Client: Which surface of the target does the binder cover?

Consultant: It covers a helical stretch and the neighbouring loops of BolA, a transcriptional regulator from unclassified Gammaproteobacteria. Every structure and binding change I describe is a computational prediction, not an observation.

Client: The target sequence is MNLETEIRNKVIEKFPNAILNLQNESHMHSVPENSETHFKLIIADDSFIDTPRVLRHKMIFSQLGDLMQKFHALALHCYTHEELSKLESEPESPECVKK

The starting binder, our first parent sequence, is GEAEEEARRDIDRFWDLAIRFEAAPPGELSDARFNRLRRVFDRLRARARAAGEDDSLYWIFDDLRELFRWLERRFRRIRRLLQ

Structure prediction before any mutation:
Amino acid sequence: MNLETEIRNKVIEKFPNAILNLQNESHMHSVPENSETHFKLIIADDSFIDTPRVLRHKMIFSQLGDLMQKFHALALHCYTHEELSKLESEPESPECVKK
Amino acid sequence: GEAEEEARRDIDRFWDLAIRFEAAPPGELSDARFNRLRRVFDRLRARARAAGEDDSLYWIFDDLRELFRWLERRFRRIRRLLQ
């Protein structure tokens, strides 16, 4: 089972009704071909209604737990369904070109 | 080890301060309160630079940096509106 699938399964465990867009962005970095080191996760779930942004992020990192040891970076964007529907463009990952 | 435990404590401190900072009423946000959060963030930045790319604690830092920058922009916007 690849790391992308492990991440998706772990998140779905806590947020079974979420919309998840999980992308492997490793090819945008100086890493071996077929690496699973850099991910972008966009999650929409209405459990985030009335949940402050910082707490939303803490909830995801807590859920991933030891999986965080298996990859290098996660660009995380947490929305309610209404917030996601109002986006004009897909959120960007942080820059990772520096070493 | 001690270094990893200290980093985890700083991450926990960042979560606590950042969550409380975001939740605080606008009139309770001060430079002193923001600087308390910034000092914890600065320690995390120093630890991330020292830890290297193989440490999982290093990689959580990218998200914490984006949250800190968002809180900073929000703080500055709120202060402008209250003046």

Where do they meet?

Consultant: The binder's first helix lies along the target's Pro52 to Phe61. Its third helix runs from the target's Arg53 across to Gln69 and His72.

Client: Which way does binding move with aspartate in place of Glu22 and alanine in place of Trp59?

Consultant: Sharply downward, by prediction. Asp22 keeps hydrogen bonds to the backbone of the target's Arg53 and Val54 but loses its contact with Pro52. Ala59 only grazes the target's His72, where tryptophan rested, and the binder shifts. Either change could be responsible.

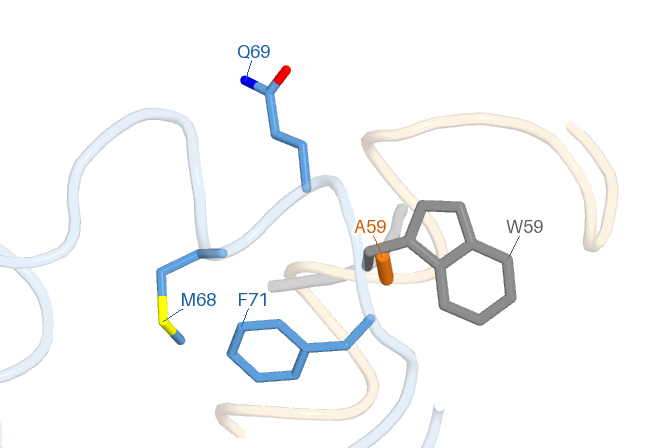
Alanine in place of Trp59 near the target's Met68, Gln69 and Phe71, with the old binder laid onto the new pose, old side chain gray, new orange and target residues blue. Here and below, any dashes link polar atoms that lie close in one sampled model; some don't hold up in repeat predictions, and the text doesn't count them.

Client: With alanine in place of Glu22, is the binder less sticky?

Consultant: Yes, it is predicted to be far less sticky, and it cannot be reliably placed. Glu22 accepts backbone hydrogen bonds at the start of a target helix, where exposed NH groups suit a carboxylate. Alanine presumably leaves them without a partner.

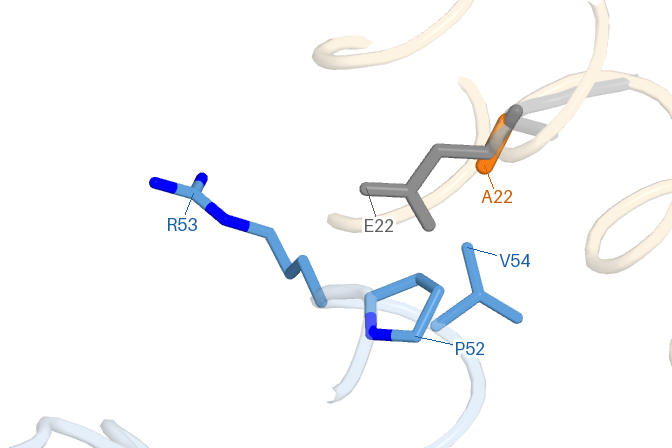
Alanine in place of Glu22, overlaid on the earlier pose by the target's Pro52, Arg53 and Val54.

Client: Would tyrosine in place of Ile19 and asparagine in place of Asp63 hurt the grip?

Consultant: Yes, the modelled grip weakens greatly. In the first helix, Tyr19 trades the target's Val54 for Pro52 while keeping Leu55. In the third, Asn63 hydrogen-bonds to the target's Leu74 backbone instead of His57. Their effects cannot be separated.

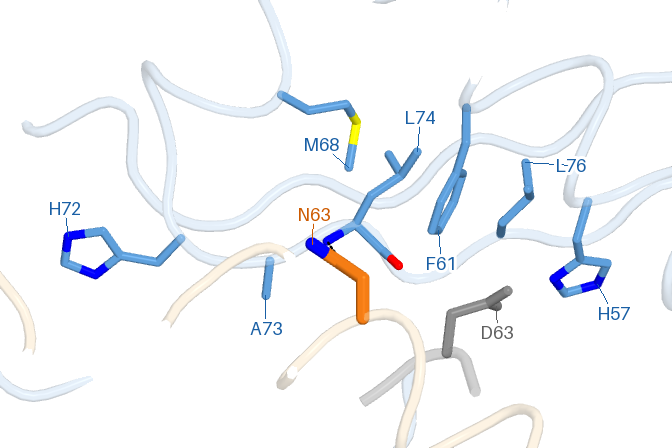
Asparagine in place of Asp63, with the target's His57, Phe61 and Leu74.

Client: How would you categorise leucine in place of Glu22?

Consultant: Strongly affinity-reducing in the prediction, with no dependable binding arrangement. Leucine offers more bulk than alanine but still cannot accept hydrogen bonds, which suggests that filling the space is not enough.

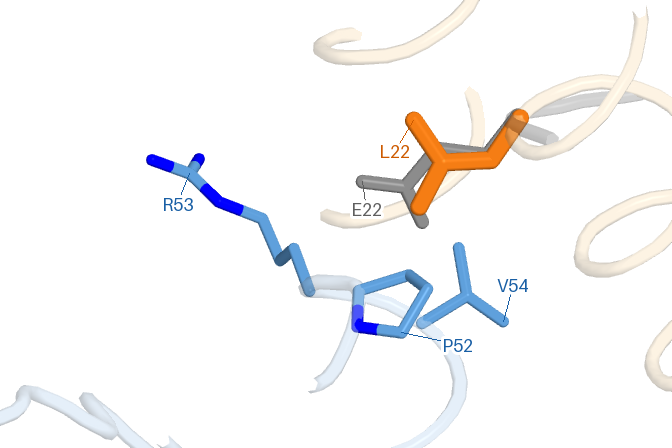
Leucine in place of Glu22, overlaid on the earlier pose by the target's Pro52, Arg53 and Val54.

Client: True or false: tyrosine in place of Leu71 strengthens binding.

Consultant: False; computed binding gets much weaker, and the binder's position becomes uncertain. Leu71, in the third helix, sits against the target's Val54. A larger ring with a polar tip may fit that hydrophobic contact poorly.

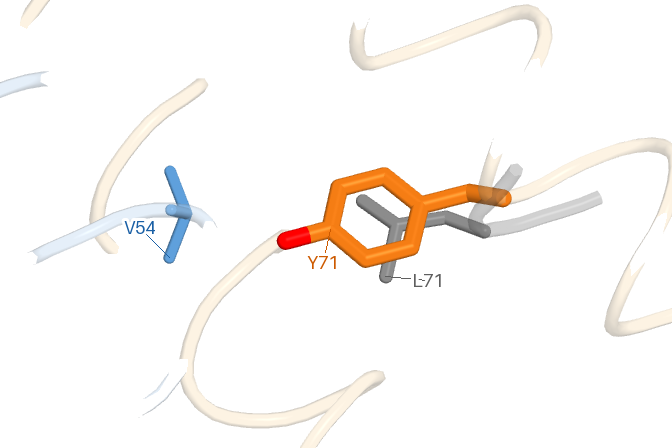
Tyrosine in place of Leu71, beside the target's Val54.

Client: Do we lose affinity with phenylalanine in place of Ile60?

Consultant: No, predicted affinity holds about level. This third-helix position keeps the target's Phe61 and adds Met68. There seems to be room for a ring, but no clear gain, so the parent sequence stays.

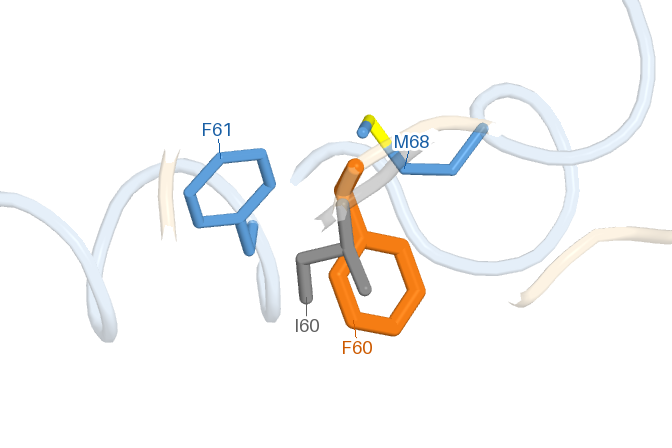
Phenylalanine in place of Ile60, with the target's Phe61 and Met68.

Client: In which direction does alanine in place of Asp63 take binding?

Consultant: Upward: predicted binding improves. The hydrogen bond to the target's His57 goes, while contact with Phe61 remains. Burying a charge beside that ring may cost more than the bond repays. Ala63 joins the parent sequence.

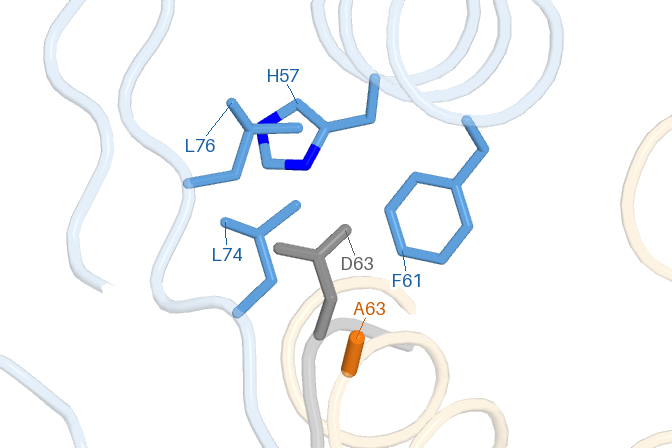
Alanine in place of Asp63, with the target's His57, Phe61, Leu74 and Leu76.

Client: Does stickiness drop with glutamate in place of Trp15 and methionine in place of Ala18?

Consultant: Yes, steeply in the model, and no trustworthy complex emerges. In the first helix, Trp15 spans the target's Val54, His57, Lys58 and Phe61, and Ala18 sits against Val54. Losing the broad ring, crowding the small site, or both could explain it.

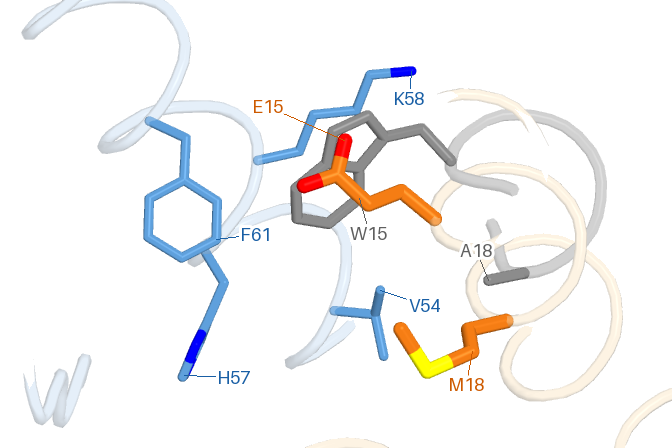
Glutamate in place of Trp15 and methionine in place of Ala18, with the target's Val54, His57, Lys58 and Phe61.

Client: Would aspartate in place of Glu22, on its own, hurt the grip?

Consultant: Yes, the expected grip is much weaker. Aspartate still bonds to the target's Arg53 and Val54 backbone, but the binder shifts and its Ala18 leaves Val54. The shorter side chain probably reaches those partners at the expense of the surrounding fit.

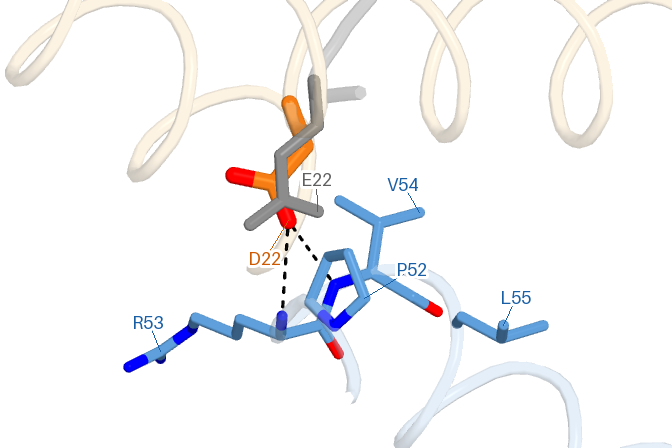
Aspartate in place of Glu22, with the target's Pro52 to Leu55.

Client: What category does leucine in place of Ile19 fall into?

Consultant: Heavily affinity-reducing, as computed. Both side chains touch the target's Val54 and Leu55, so the contacts do not explain the loss.

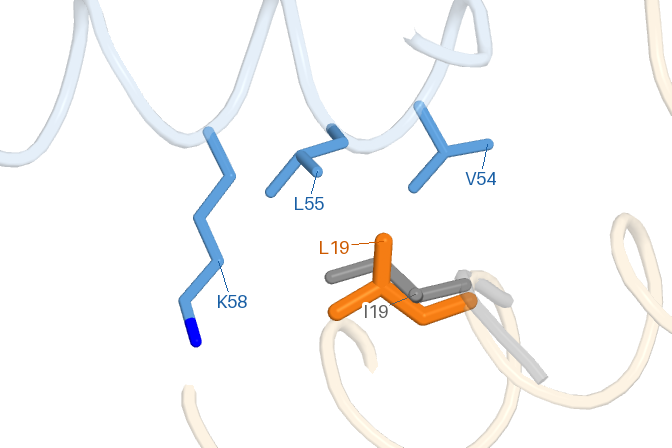
Leucine in place of Ile19, with the target's Val54, Leu55 and Lys58.

Client: True or false: histidine in place of Trp59 with serine in place of Ile60 strengthens binding.

Consultant: False; predicted binding is far weaker. Trp59 lies against the target's His72 and Ala73, whereas histidine keeps His72, loses Ala73 and bonds to the Phe71 backbone. Ser60 only brushes the target's Met68, though Ile60 has no stable contact in this parent. The new bond may not make up for the lost hydrophobic surface.

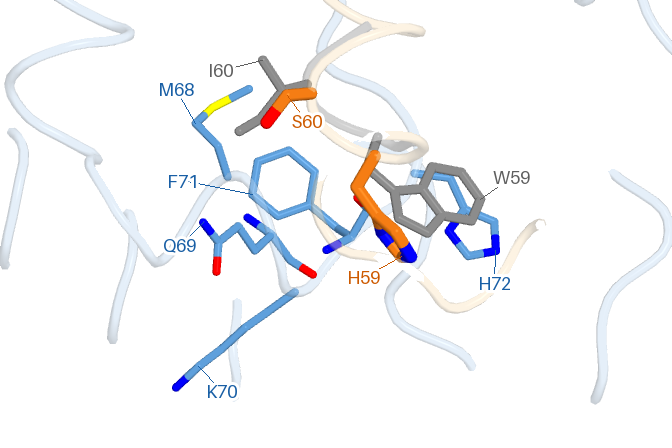
Histidine in place of Trp59 and serine in place of Ile60 by the target's Met68 to His72, with the old binder laid onto the new pose.

Client: Is affinity lost with histidine in place of Ala18 and methionine in place of Glu22?

Consultant: Yes, modelled affinity plunges, and the placement is unreliable. Methionine has the length but not the carboxylate for the target's backbone, which alone might suffice. Histidine may also crowd the target's Val54.

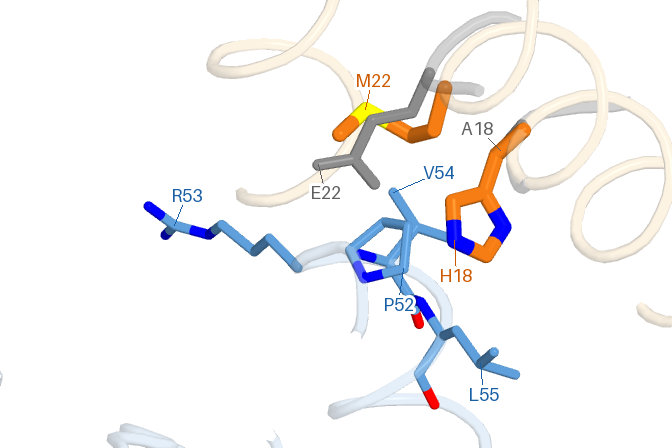
Histidine in place of Ala18 and methionine in place of Glu22, overlaid on the earlier pose by the target's Pro52 to Leu55.

Client: Where does binding go with tyrosine in place of Trp59 and phenylalanine in place of Trp70?

Consultant: Downward: predicted binding deteriorates. Tyr59 moves from the target's His72 and Ala73 to Met68 and Gln69, and the binder's Ser56 loses Gln69. Phe70, further along the third helix, still meets the target's Arg53. Smaller rings may cover these sites less well, though neither change is isolated.

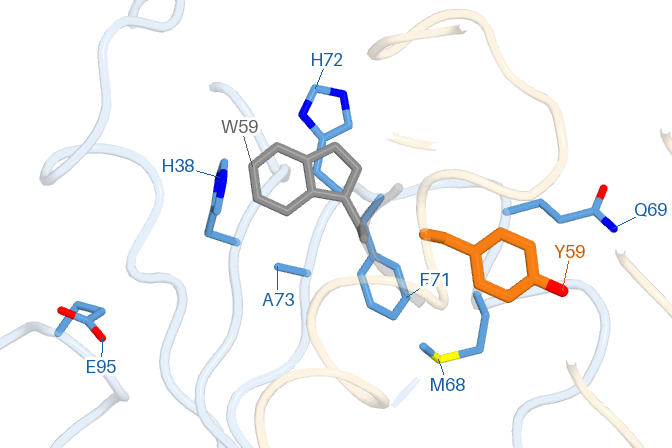
Tyrosine in place of Trp59, with the target's Met68, Gln69, His72 and Ala73.

Client: Is the binder less sticky with valine in place of Ile19 and glutamate in place of Leu67?

Consultant: No, it is predicted to be stickier. In the third helix, Leu67 simply touches the target's His57, while glutamate adds a hydrogen bond to it and a salt bridge with Arg53. Val19 keeps the target's Leu55 and swaps Val54 for Lys58. The charge pairing is a plausible cause, but the changes come together, and both enter the parent sequence.

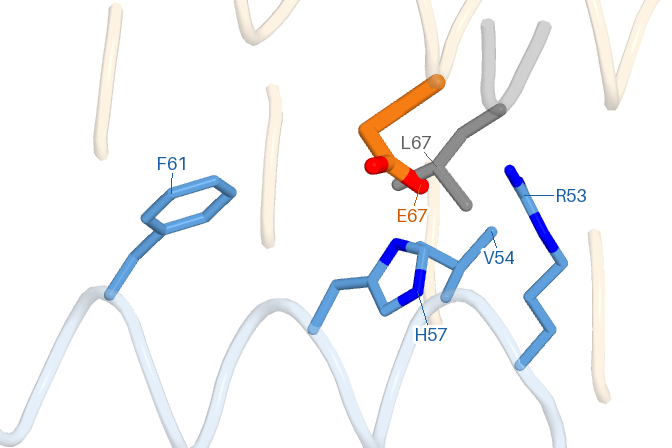
Glutamate in place of Leu67, with the target's Arg53, Val54, His57 and Phe61.

Client: Would glutamine in place of the binder's Glu53 and serine in place of Glu67 hurt the grip?

Consultant: Yes, the computed grip suffers badly. Ser67 touches the target's Val54 but loses the links to Arg53 and His57, although the binder's Glu66 picks up a salt bridge with Arg53. Binder position 53, in a loop, has no lasting contact either way, so position 67 is the likelier cause.

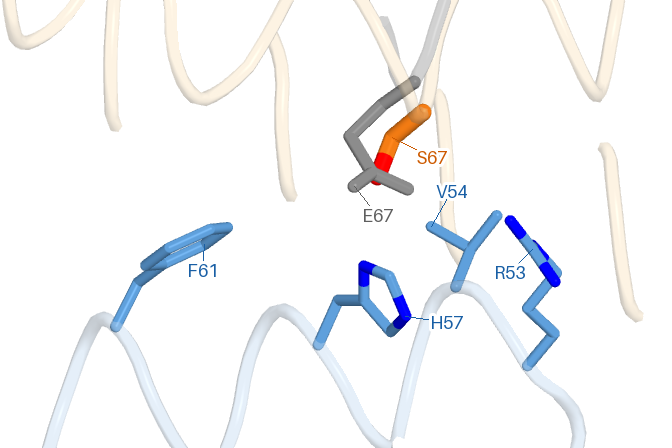
Serine in place of Glu67, with the target's Arg53, Val54, His57 and Phe61.

Client: How do you class aspartate in place of Glu22 with glutamine in place of Glu66?

Consultant: Affinity-reducing, by prediction. In this parent, Glu22 bonds to the backbone of the target's Arg53, Val54 and Leu55, and aspartate misses Leu55. Gln66 merely skims the target's Leu74, where glutamate has no regular contact. That again suggests that reach matters at position 22.

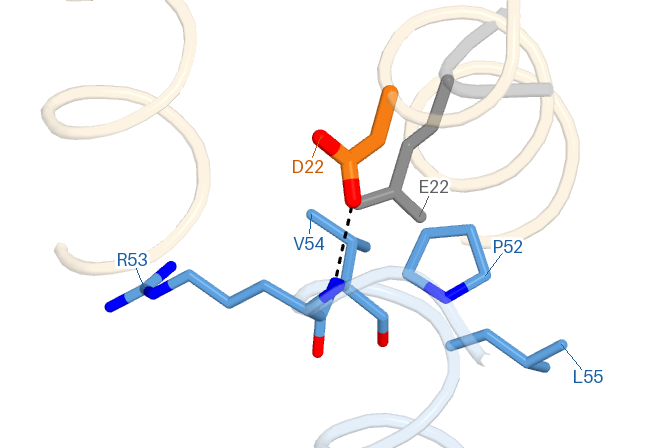
Aspartate in place of Glu22, with the target's Pro52 to Leu55.

Client: True or false: alanine in place of Asp62 with glutamate in place of Trp70 strengthens binding.

Consultant: False; expected binding falls a long way. Trp70 covers the target's Arg53 and Val54, while glutamate touches only Arg53 and forms no salt bridge. Position 62 makes no consistent contact in either form, so the missing ring is the stronger suspect.

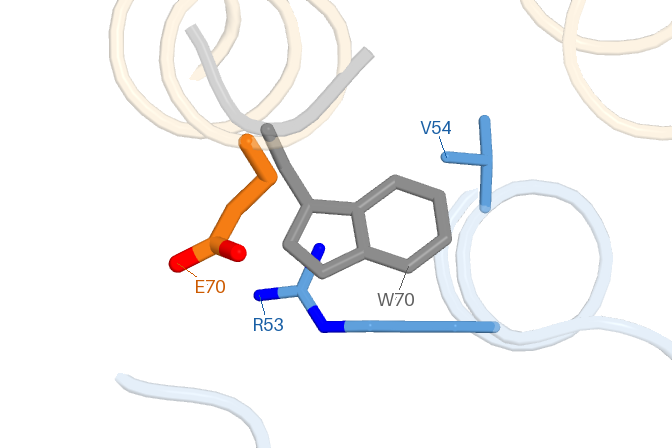
Glutamate in place of Trp70, with the target's Arg53 and Val54.

Client: Do we lose affinity with arginine in place of the binder's Glu53?

Consultant: No, predicted affinity is essentially kept. Neither side chain holds on to the target, which probably explains why this loop tolerates a reversed charge. The parent sequence is unchanged.

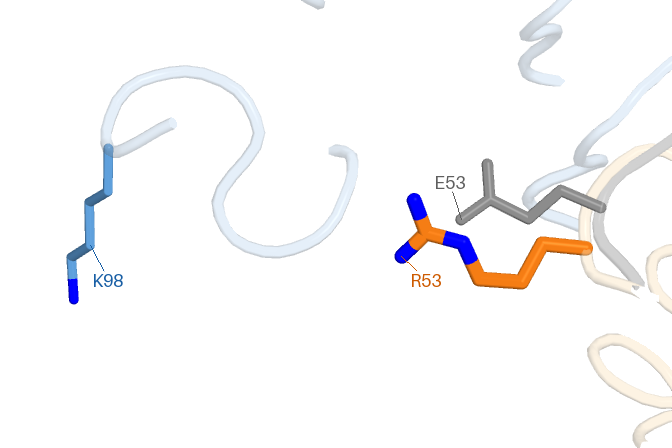
Arginine in place of the binder's Glu53, with the target's Lys98.

Client: Which way does binding go with arginine in place of Ala18 and glutamate in place of Tyr58?

Consultant: Far downward in the prediction, with no credible placement. Ala18 just reaches the target's Val54, and arginine could bring bulk and positive charge near its Arg53. Tyr58 has no settled target contact, but replacing it might disturb the binder's third helix.

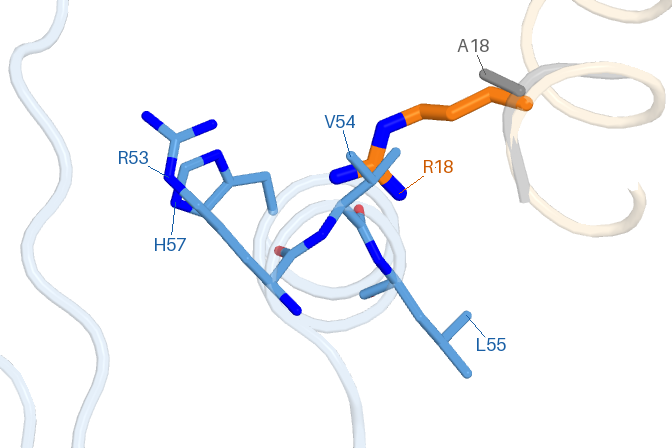
Arginine in place of Ala18, overlaid on the earlier pose by the target's Arg53, Val54, Leu55 and His57.

Client: Which candidate is best overall?

Consultant: The one carrying Val19, Ala63 and Glu67. It is predicted to bind far better than the starting design, with a confidently modelled interface. Its sequence is GEAEEEARRDIDRFWDLAVRFEAAPPGELSDARFNRLRRVFDRLRARARAAGEDDSLYWIFDALREEFRWLERRFRRIRRLLQ

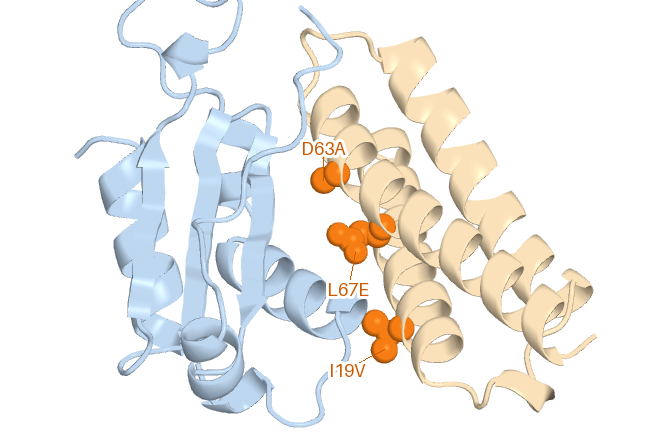
The whole final complex, with the target pale blue, the binder pale orange and side chains that differ from the start as orange spheres.

Client: So what does this target want from a binder?

Consultant: Most clearly, the predictions favor glutamate at binder position 22, reaching the target's backbone from Arg53 to Leu55. Aspartate appears too short, and nonpolar replacements lose the interface. They also favor alanine over aspartate at 63, beside the target's Phe61, and leucine over tyrosine at 71, against its Val54.

With less certainty, because the evidence comes from paired changes, they favor glutamate at 67 for the target's Arg53 and His57, and tryptophan at 15, 59 and 70 to cover its Val54 to Phe61 face, His72 and Arg53 respectively. Position 19 does best with the beta-branched valine or isoleucine, and even leucine is costly. Position 60 accepts isoleucine or phenylalanine.

Avoid shrinking the tryptophans, and be wary of bulk at binder position 18, since every candidate that enlarges it alongside another change is predicted to bind far worse.